Antibody variants against a Bacillaceae acyl carrier protein

The target is an acyl carrier protein from Bacillaceae: MILKDSLIELLADILEIETSDIDFQEELSELENWDSVNSLRILTHIEDEFNIRLSMEEYSNIQRINELSELIEKMSNY

The starting antibody Fv, numbered sequentially along each chain, is: VH: QVQLVQSGAEVKKPGASVKVSCKAFGYNFTKRRMHWVRQAPGQGLEWVGWIGKKSGKTRYAQKFQGRVTMTRDTSISTAYMELSRLRSDDTAVYYCARLPIYLDASQASWGQGTMVTVSS VL: DIQMTQSPSSVSASVGDRVTIACQASQYISDYLNWYQQRPGKAPQLLIYAASRLVSGVPSRFSGSGSGTDFTLTINSLQPEDFATYYCQQDYSELSTFGGGTKLEIK

Structure prediction before any mutation:
């Protein structure tokens, strides 16, 4: 709930897109302005926002937005 | 609001193919997935697949793998679904639909449906 | 594939009644669940998305709840226009699926 809302706002802000452009079933690469620089910025902001640490290996294997959301949720509960 | 207008009814023989079109009005066509859903007479809704926004990536229900192809022409805001090797149990109303995304249902809409009848 | 099981398959009720329709997923789907209403001869219409979010313009007598695998649609104080078929739909996996439907009939 709050986690998904926060993730959507974070993605929209960094990628400079509208929250209505973010479809959890689509791949991150489908989002406008998704590139290697913004991917790294997003990782850093996620770790900060949710007070978690994600391995680069796990993060780099994420393809769909809902997979990212589930990873954050998993790490936040720990 | 978002309006989806589909092509007219089709009557086909077994073994033929059908291609249904769905033209979108009132939103950015390339911003959302387009779903296809069918409903046989007197039956429930059956998801056929979707086509994605940026790359045109497709996902199909297992039952339709190998027989369905979803395409689009973004220049005329039109999506297409082609179903091949038709059988009598493919007789159904075929809908295109914009379904909601997690935080936004503002562009959710269904086409009027296209009746496809497969009979010998 | 994630199977969606709706119950009951049909229900008879009177205007003014409260009705609850259940939808169960065969595996975890978080809250990626939508509810649709379909009147005879018409296309389905979205009522609720993300399990509990009411679509703008849908009457407040409709509500949705649940997360994980078990979901409910509740209609408080049924109106004549509510007699229709209701479907749940998961959009958690890449392969979406619909429930079998619940037909709500006037008693």

All structures here are computer models, and all effects on binding are predicted from them rather than measured.

1. Consider valine in place of heavy-chain Ile101. Does it raise, lower or preserve predicted binding? It raises it. The smaller CDR-H3 side chain still rests against the target's Ser20 and Asp23 and adds Ile22, suggesting a closer fit. Elsewhere, light-chain Tyr92 gains a hydrogen bond to target Glu70, while heavy-chain Leu103 leaves target Asp5. Valine is carried forward.

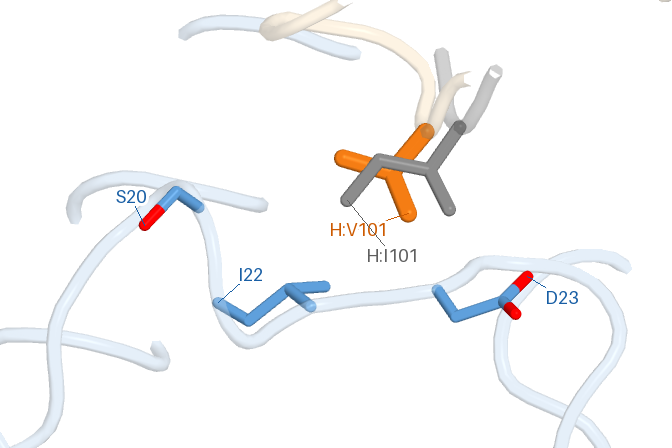
Heavy-chain Ile101 (gray) and its replacement valine (orange), with target Ser20, Ile22 and Asp23 (blue). In every panel, a dashed line is a polar contact in that particular model; the text counts only contacts that most of the models share.

2. Compared with the best design so far, does asparagine in place of heavy-chain Lys53 improve predicted binding? No, it declines sharply. In CDR-H2, lysine forms a salt bridge with target Glu26 and a hydrogen bond to the backbone of target Asp21. Asparagine may be too short to reach them, though the variant cannot be modelled reliably. Lysine stays.

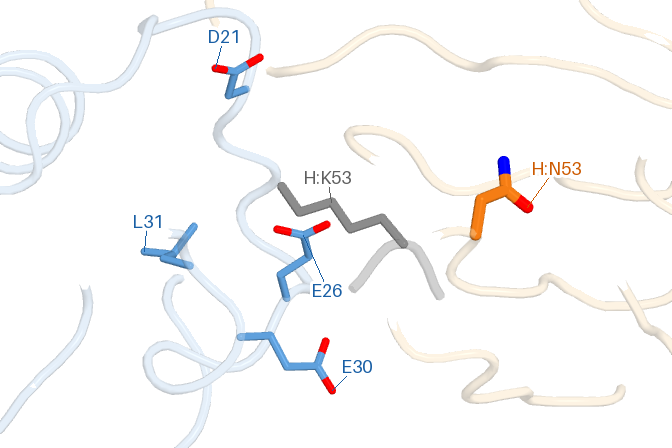
Asparagine replacing heavy-chain Lys53, with target Asp21 and Glu26.

3. Is predicted binding lower or higher with glutamine in place of light-chain Asp31? Lower. The CDR-L1 aspartate pairs with target Lys4, whereas neutral glutamine only grazes that lysine and target Met1. Losing the salt bridge is the likely cost, and aspartate remains.

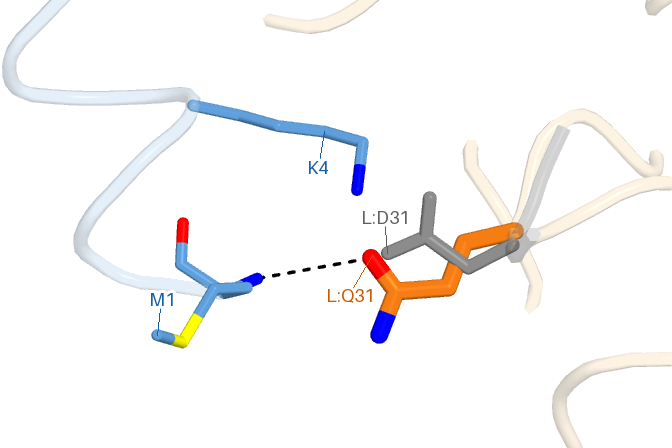
Glutamine replacing light-chain Asp31, with target Met1 and Lys4.

4. Take arginine in place of light-chain Tyr92. Does modelled binding rise, fall or hold? It rises. This CDR-L3 position keeps its backbone hydrogen bond to target Asn66 and loses one to target Arg64. Tyrosine's hydrogen bond to target Glu70 becomes a salt bridge, a charge match that probably explains the gain. Arginine is adopted.

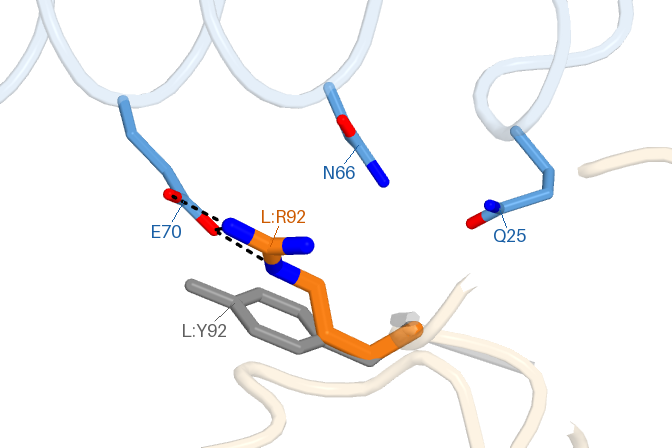
Arginine replacing light-chain Tyr92, with target Asn66 and Glu70.

5. Does leucine in place of light-chain Arg92 improve on the best design so far? No, predicted binding drops steeply. No trustworthy pose emerges, so the new contacts are unknown, but a nonpolar side chain cannot reproduce arginine's salt bridge to target Glu70. Arginine stays.

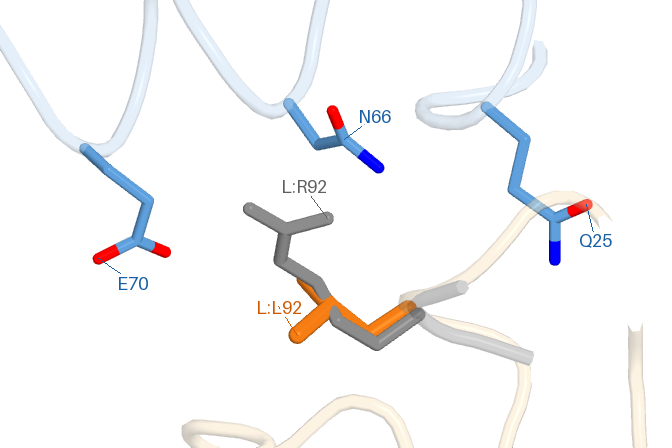
Leucine replacing light-chain Arg92, with target Asn66 and Glu70.

6. Is computed binding weaker or stronger with threonine in place of light-chain Ser30? Weaker. The CDR-L1 serine hydrogen-bonds to target Lys4, while threonine merely brushes the target's Lys4 and Glu70. Both carry a hydroxyl, but the extra methyl may turn it out of line. Serine is kept.

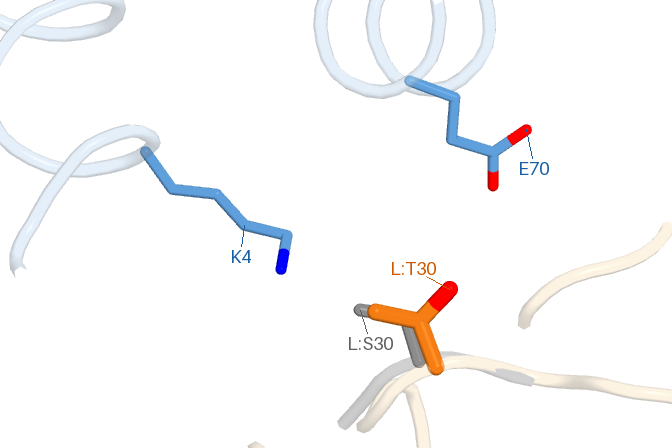
Threonine replacing light-chain Ser30, with target Lys4 and Glu70.

7. Consider aspartate in place of light-chain Tyr32. Does it raise, lower or preserve expected binding? It lowers it. The CDR-L1 ring lies against the target's Lys4, Phe24 and Asn66. Aspartate trades that packing for a salt bridge to Lys4, which loses its hydrogen bond with light-chain Ser30 and sits near the like-charged light-chain Arg92. The new bridge apparently cannot compensate, so tyrosine remains.

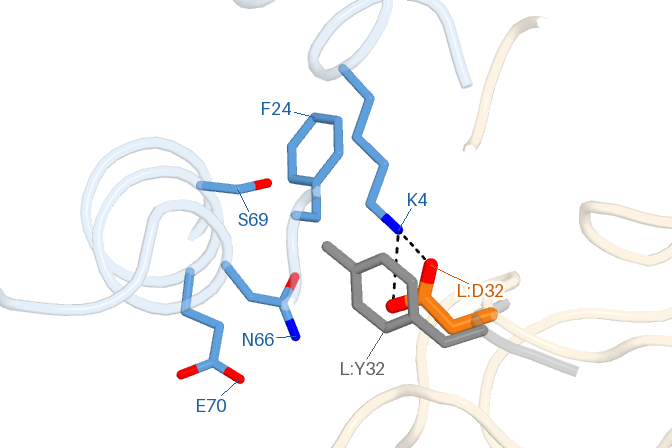
Aspartate replacing light-chain Tyr32, with target Lys4, Phe24 and Asn66.

8. Against the best design so far, does lysine in place of light-chain Ser93 improve predicted binding? No, it is much weaker. In CDR-L3, serine only skims target Gln25, and lysine makes similarly faint contact with target Gln25 and Asn66. Light-chain Arg92 stops packing against Asn66, but heavy-chain Arg59 gains a salt bridge to target Glu27. These mixed changes do not explain so large a loss. Serine stays.

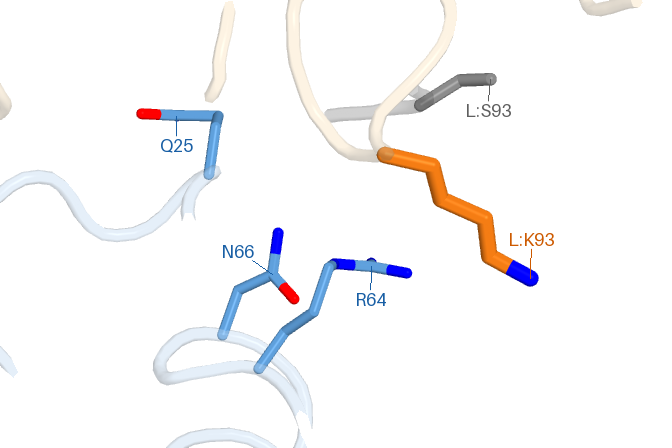
Lysine replacing light-chain Ser93, with target Gln25, Arg64 and Asn66.

9. Is modelled binding lower or higher with tyrosine in place of heavy-chain Lys53? Neither; it is essentially the same. Tyrosine gives up lysine's polar links to target Asp21 and Glu26, yet still leans on Glu26 and hydrogen-bonds to the backbone of target Glu30. Together with round 2, this suggests that reach matters more than charge here. Lysine is retained.

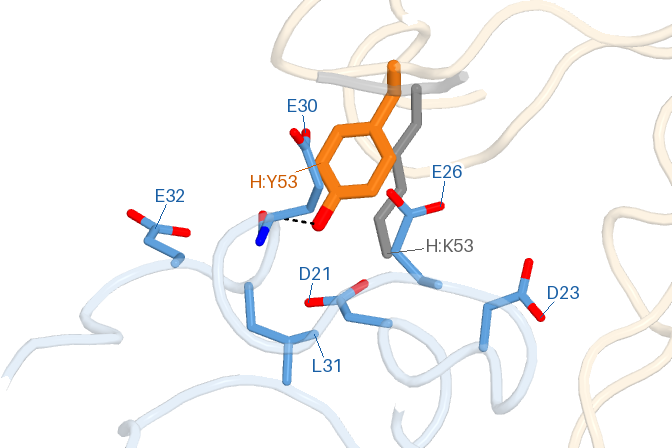
Tyrosine replacing heavy-chain Lys53, with target Asp21, Glu26 and Glu30.

10. Take lysine in place of heavy-chain Arg32. Does predicted binding rise, fall or hold? It holds. Both CDR-H1 residues are positively charged and hydrogen-bond to the backbone of target Ser20. Lysine adds a salt bridge to target Asp21 without evident benefit, so arginine stays.

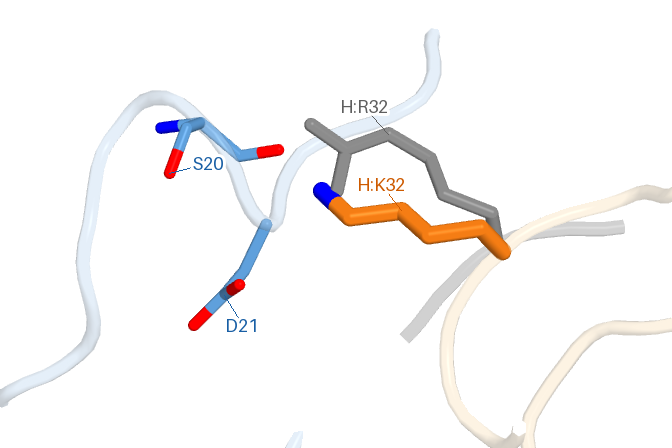
Lysine replacing heavy-chain Arg32, with target Ser20 and Asp21.

11. Does glutamate in place of light-chain Ser52 improve on the best design so far? No, computed binding is on a par. Neither residue makes lasting contact with the target from this CDR-L2 position, which is probably why the added charge matters little. Serine remains.

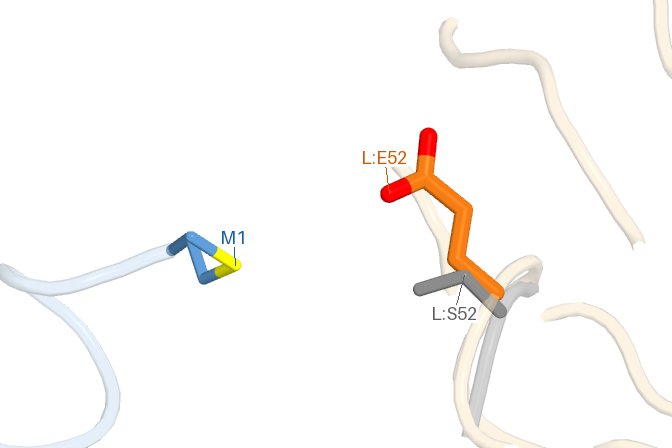
Glutamate replacing light-chain Ser52, with target Met1.

12. Is expected binding lower or higher with asparagine in place of light-chain Arg92? Lower. The backbone hydrogen bond to target Asn66 survives, but the packing against it and the salt bridge to target Glu70 disappear. As in rounds 4 and 5, length combined with positive charge seems to suit this position. Arginine is kept.

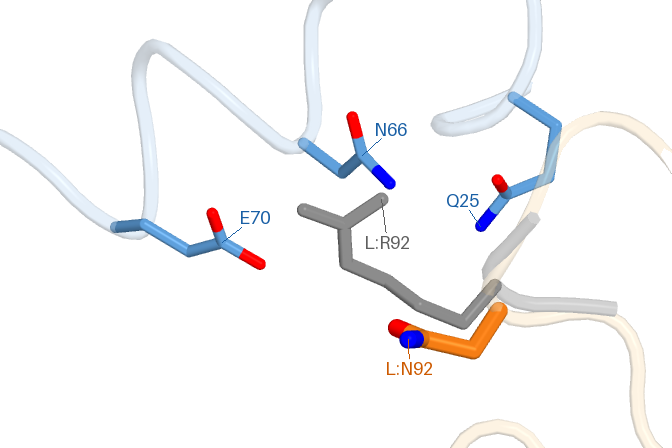
Asparagine replacing light-chain Arg92, with target Asn66 and Glu70.

13. Consider phenylalanine in place of heavy-chain Val101. Does it raise, lower or preserve predicted binding? It lowers it. The ring touches all of valine's partners plus target Asp21, but heavy-chain Lys54 and Ser55 lose hold of target Glu30. Extra bulk may shift how the antibody sits, consistent with valine also outranking isoleucine. Valine stays.

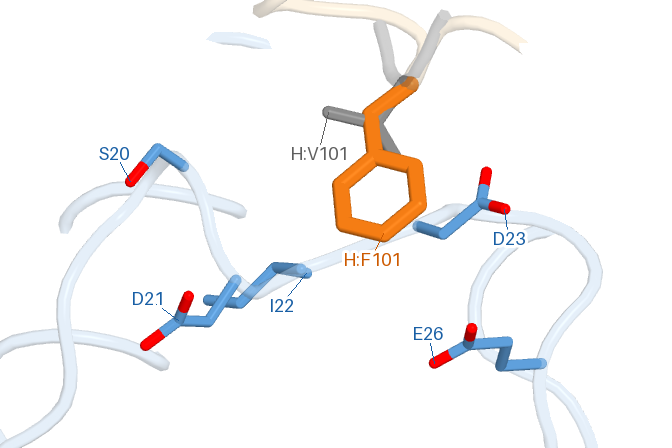
Phenylalanine replacing heavy-chain Val101, with target Ser20, Asp21, Ile22 and Asp23.

14. Compared with the best design so far, does glycine in place of light-chain Tyr32 improve modelled binding? No, it declines. Lacking a side chain, glycine loses the contacts with target Lys4, Phe24 and Asn66, and several heavy-chain contacts rearrange. The missing ring is the likely cause, and tyrosine is retained.

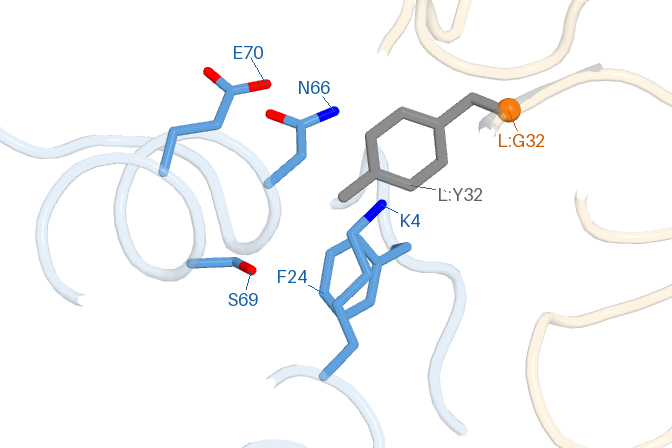
Glycine replacing light-chain Tyr32, with target Lys4, Phe24 and Asn66.

15. Is predicted binding lower or higher with tyrosine in place of light-chain Ser96? Much higher. The CDR-L3 serine has no stable partner on the target, whereas tyrosine both packs against and hydrogen-bonds to target Gln25, plausibly filling unused space. Heavy-chain Arg33 also gains a hydrogen bond to Gln25, and both it and heavy-chain Lys53 trade packing on target Glu26 for new contacts with target Asp23. Tyrosine is carried forward.

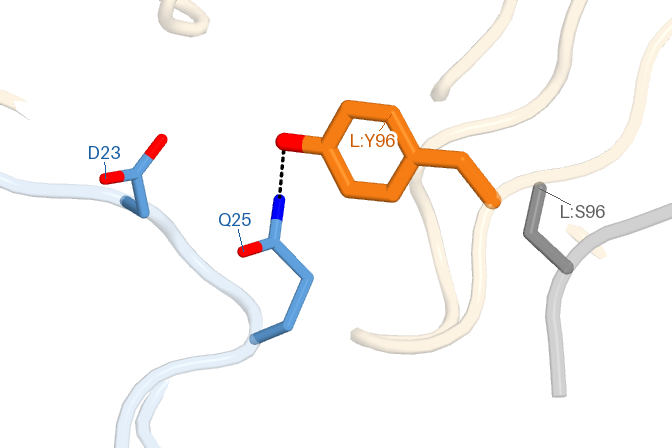
Tyrosine replacing light-chain Ser96, with target Asp23 and Gln25.

16. Take lysine in place of light-chain Tyr32. Does computed binding rise, fall or hold? It falls a long way. Lysine still touches target Phe24 and hydrogen-bonds to target Asn66, but loses the contact with target Lys4, whose like charge may repel it. Target Gln25 also loses hydrogen bonds with heavy-chain Arg33 and light-chain Asp91. Tyrosine stays.

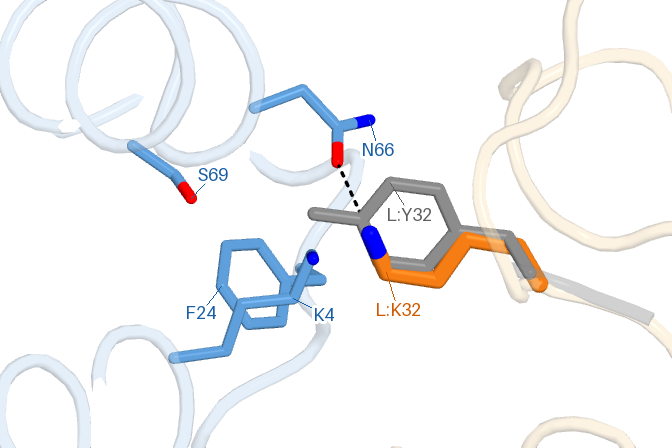
Lysine replacing light-chain Tyr32, with target Lys4, Phe24 and Asn66.

The best design overall comes from round 15 and combines heavy-chain Val101 with light-chain Arg92 and Tyr96. It has a confidently modelled interface and is predicted to bind far better than the start: VH: QVQLVQSGAEVKKPGASVKVSCKAFGYNFTKRRMHWVRQAPGQGLEWVGWIGKKSGKTRYAQKFQGRVTMTRDTSISTAYMELSRLRSDDTAVYYCARLPVYLDASQASWGQGTMVTVSS VL: DIQMTQSPSSVSASVGDRVTIACQASQYISDYLNWYQQRPGKAPQLLIYAASRLVSGVPSRFSGSGSGTDFTLTINSLQPEDFATYYCQQDRSELYTFGGGTKLEIK

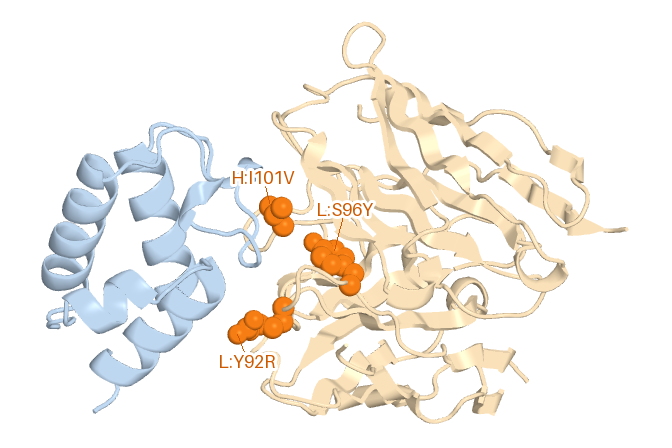
The final complex, with the target pale blue, the binder pale orange and the substituted side chains as orange spheres.

On the light chain, the predictions favor tyrosine at 96 to meet target Gln25, and a long, positive side chain at 92 to pair with target Glu70. Around target Lys4, they favor light-chain Ser30's small hydroxyl side chain, Asp31's negative charge and Tyr32's ring, which also covers target Phe24 and Asn66. On the heavy chain, they favor compact valine at 101 and a long residue, lysine or tyrosine, at 53. Heavy-chain Lys31, Arg33 and Lys57 pair with the target's Asp21, Asp23 and Glu30 in the model, though no substitution tests them.

The predictions argue against bulk at heavy-chain 101, asparagine at heavy-chain 53, neutral residues at light-chain 92, lysine at light-chain 93 and disturbing light-chain 30 to 32. A new salt bridge alone is no assurance of better predicted binding, especially when it costs an aromatic ring's packing.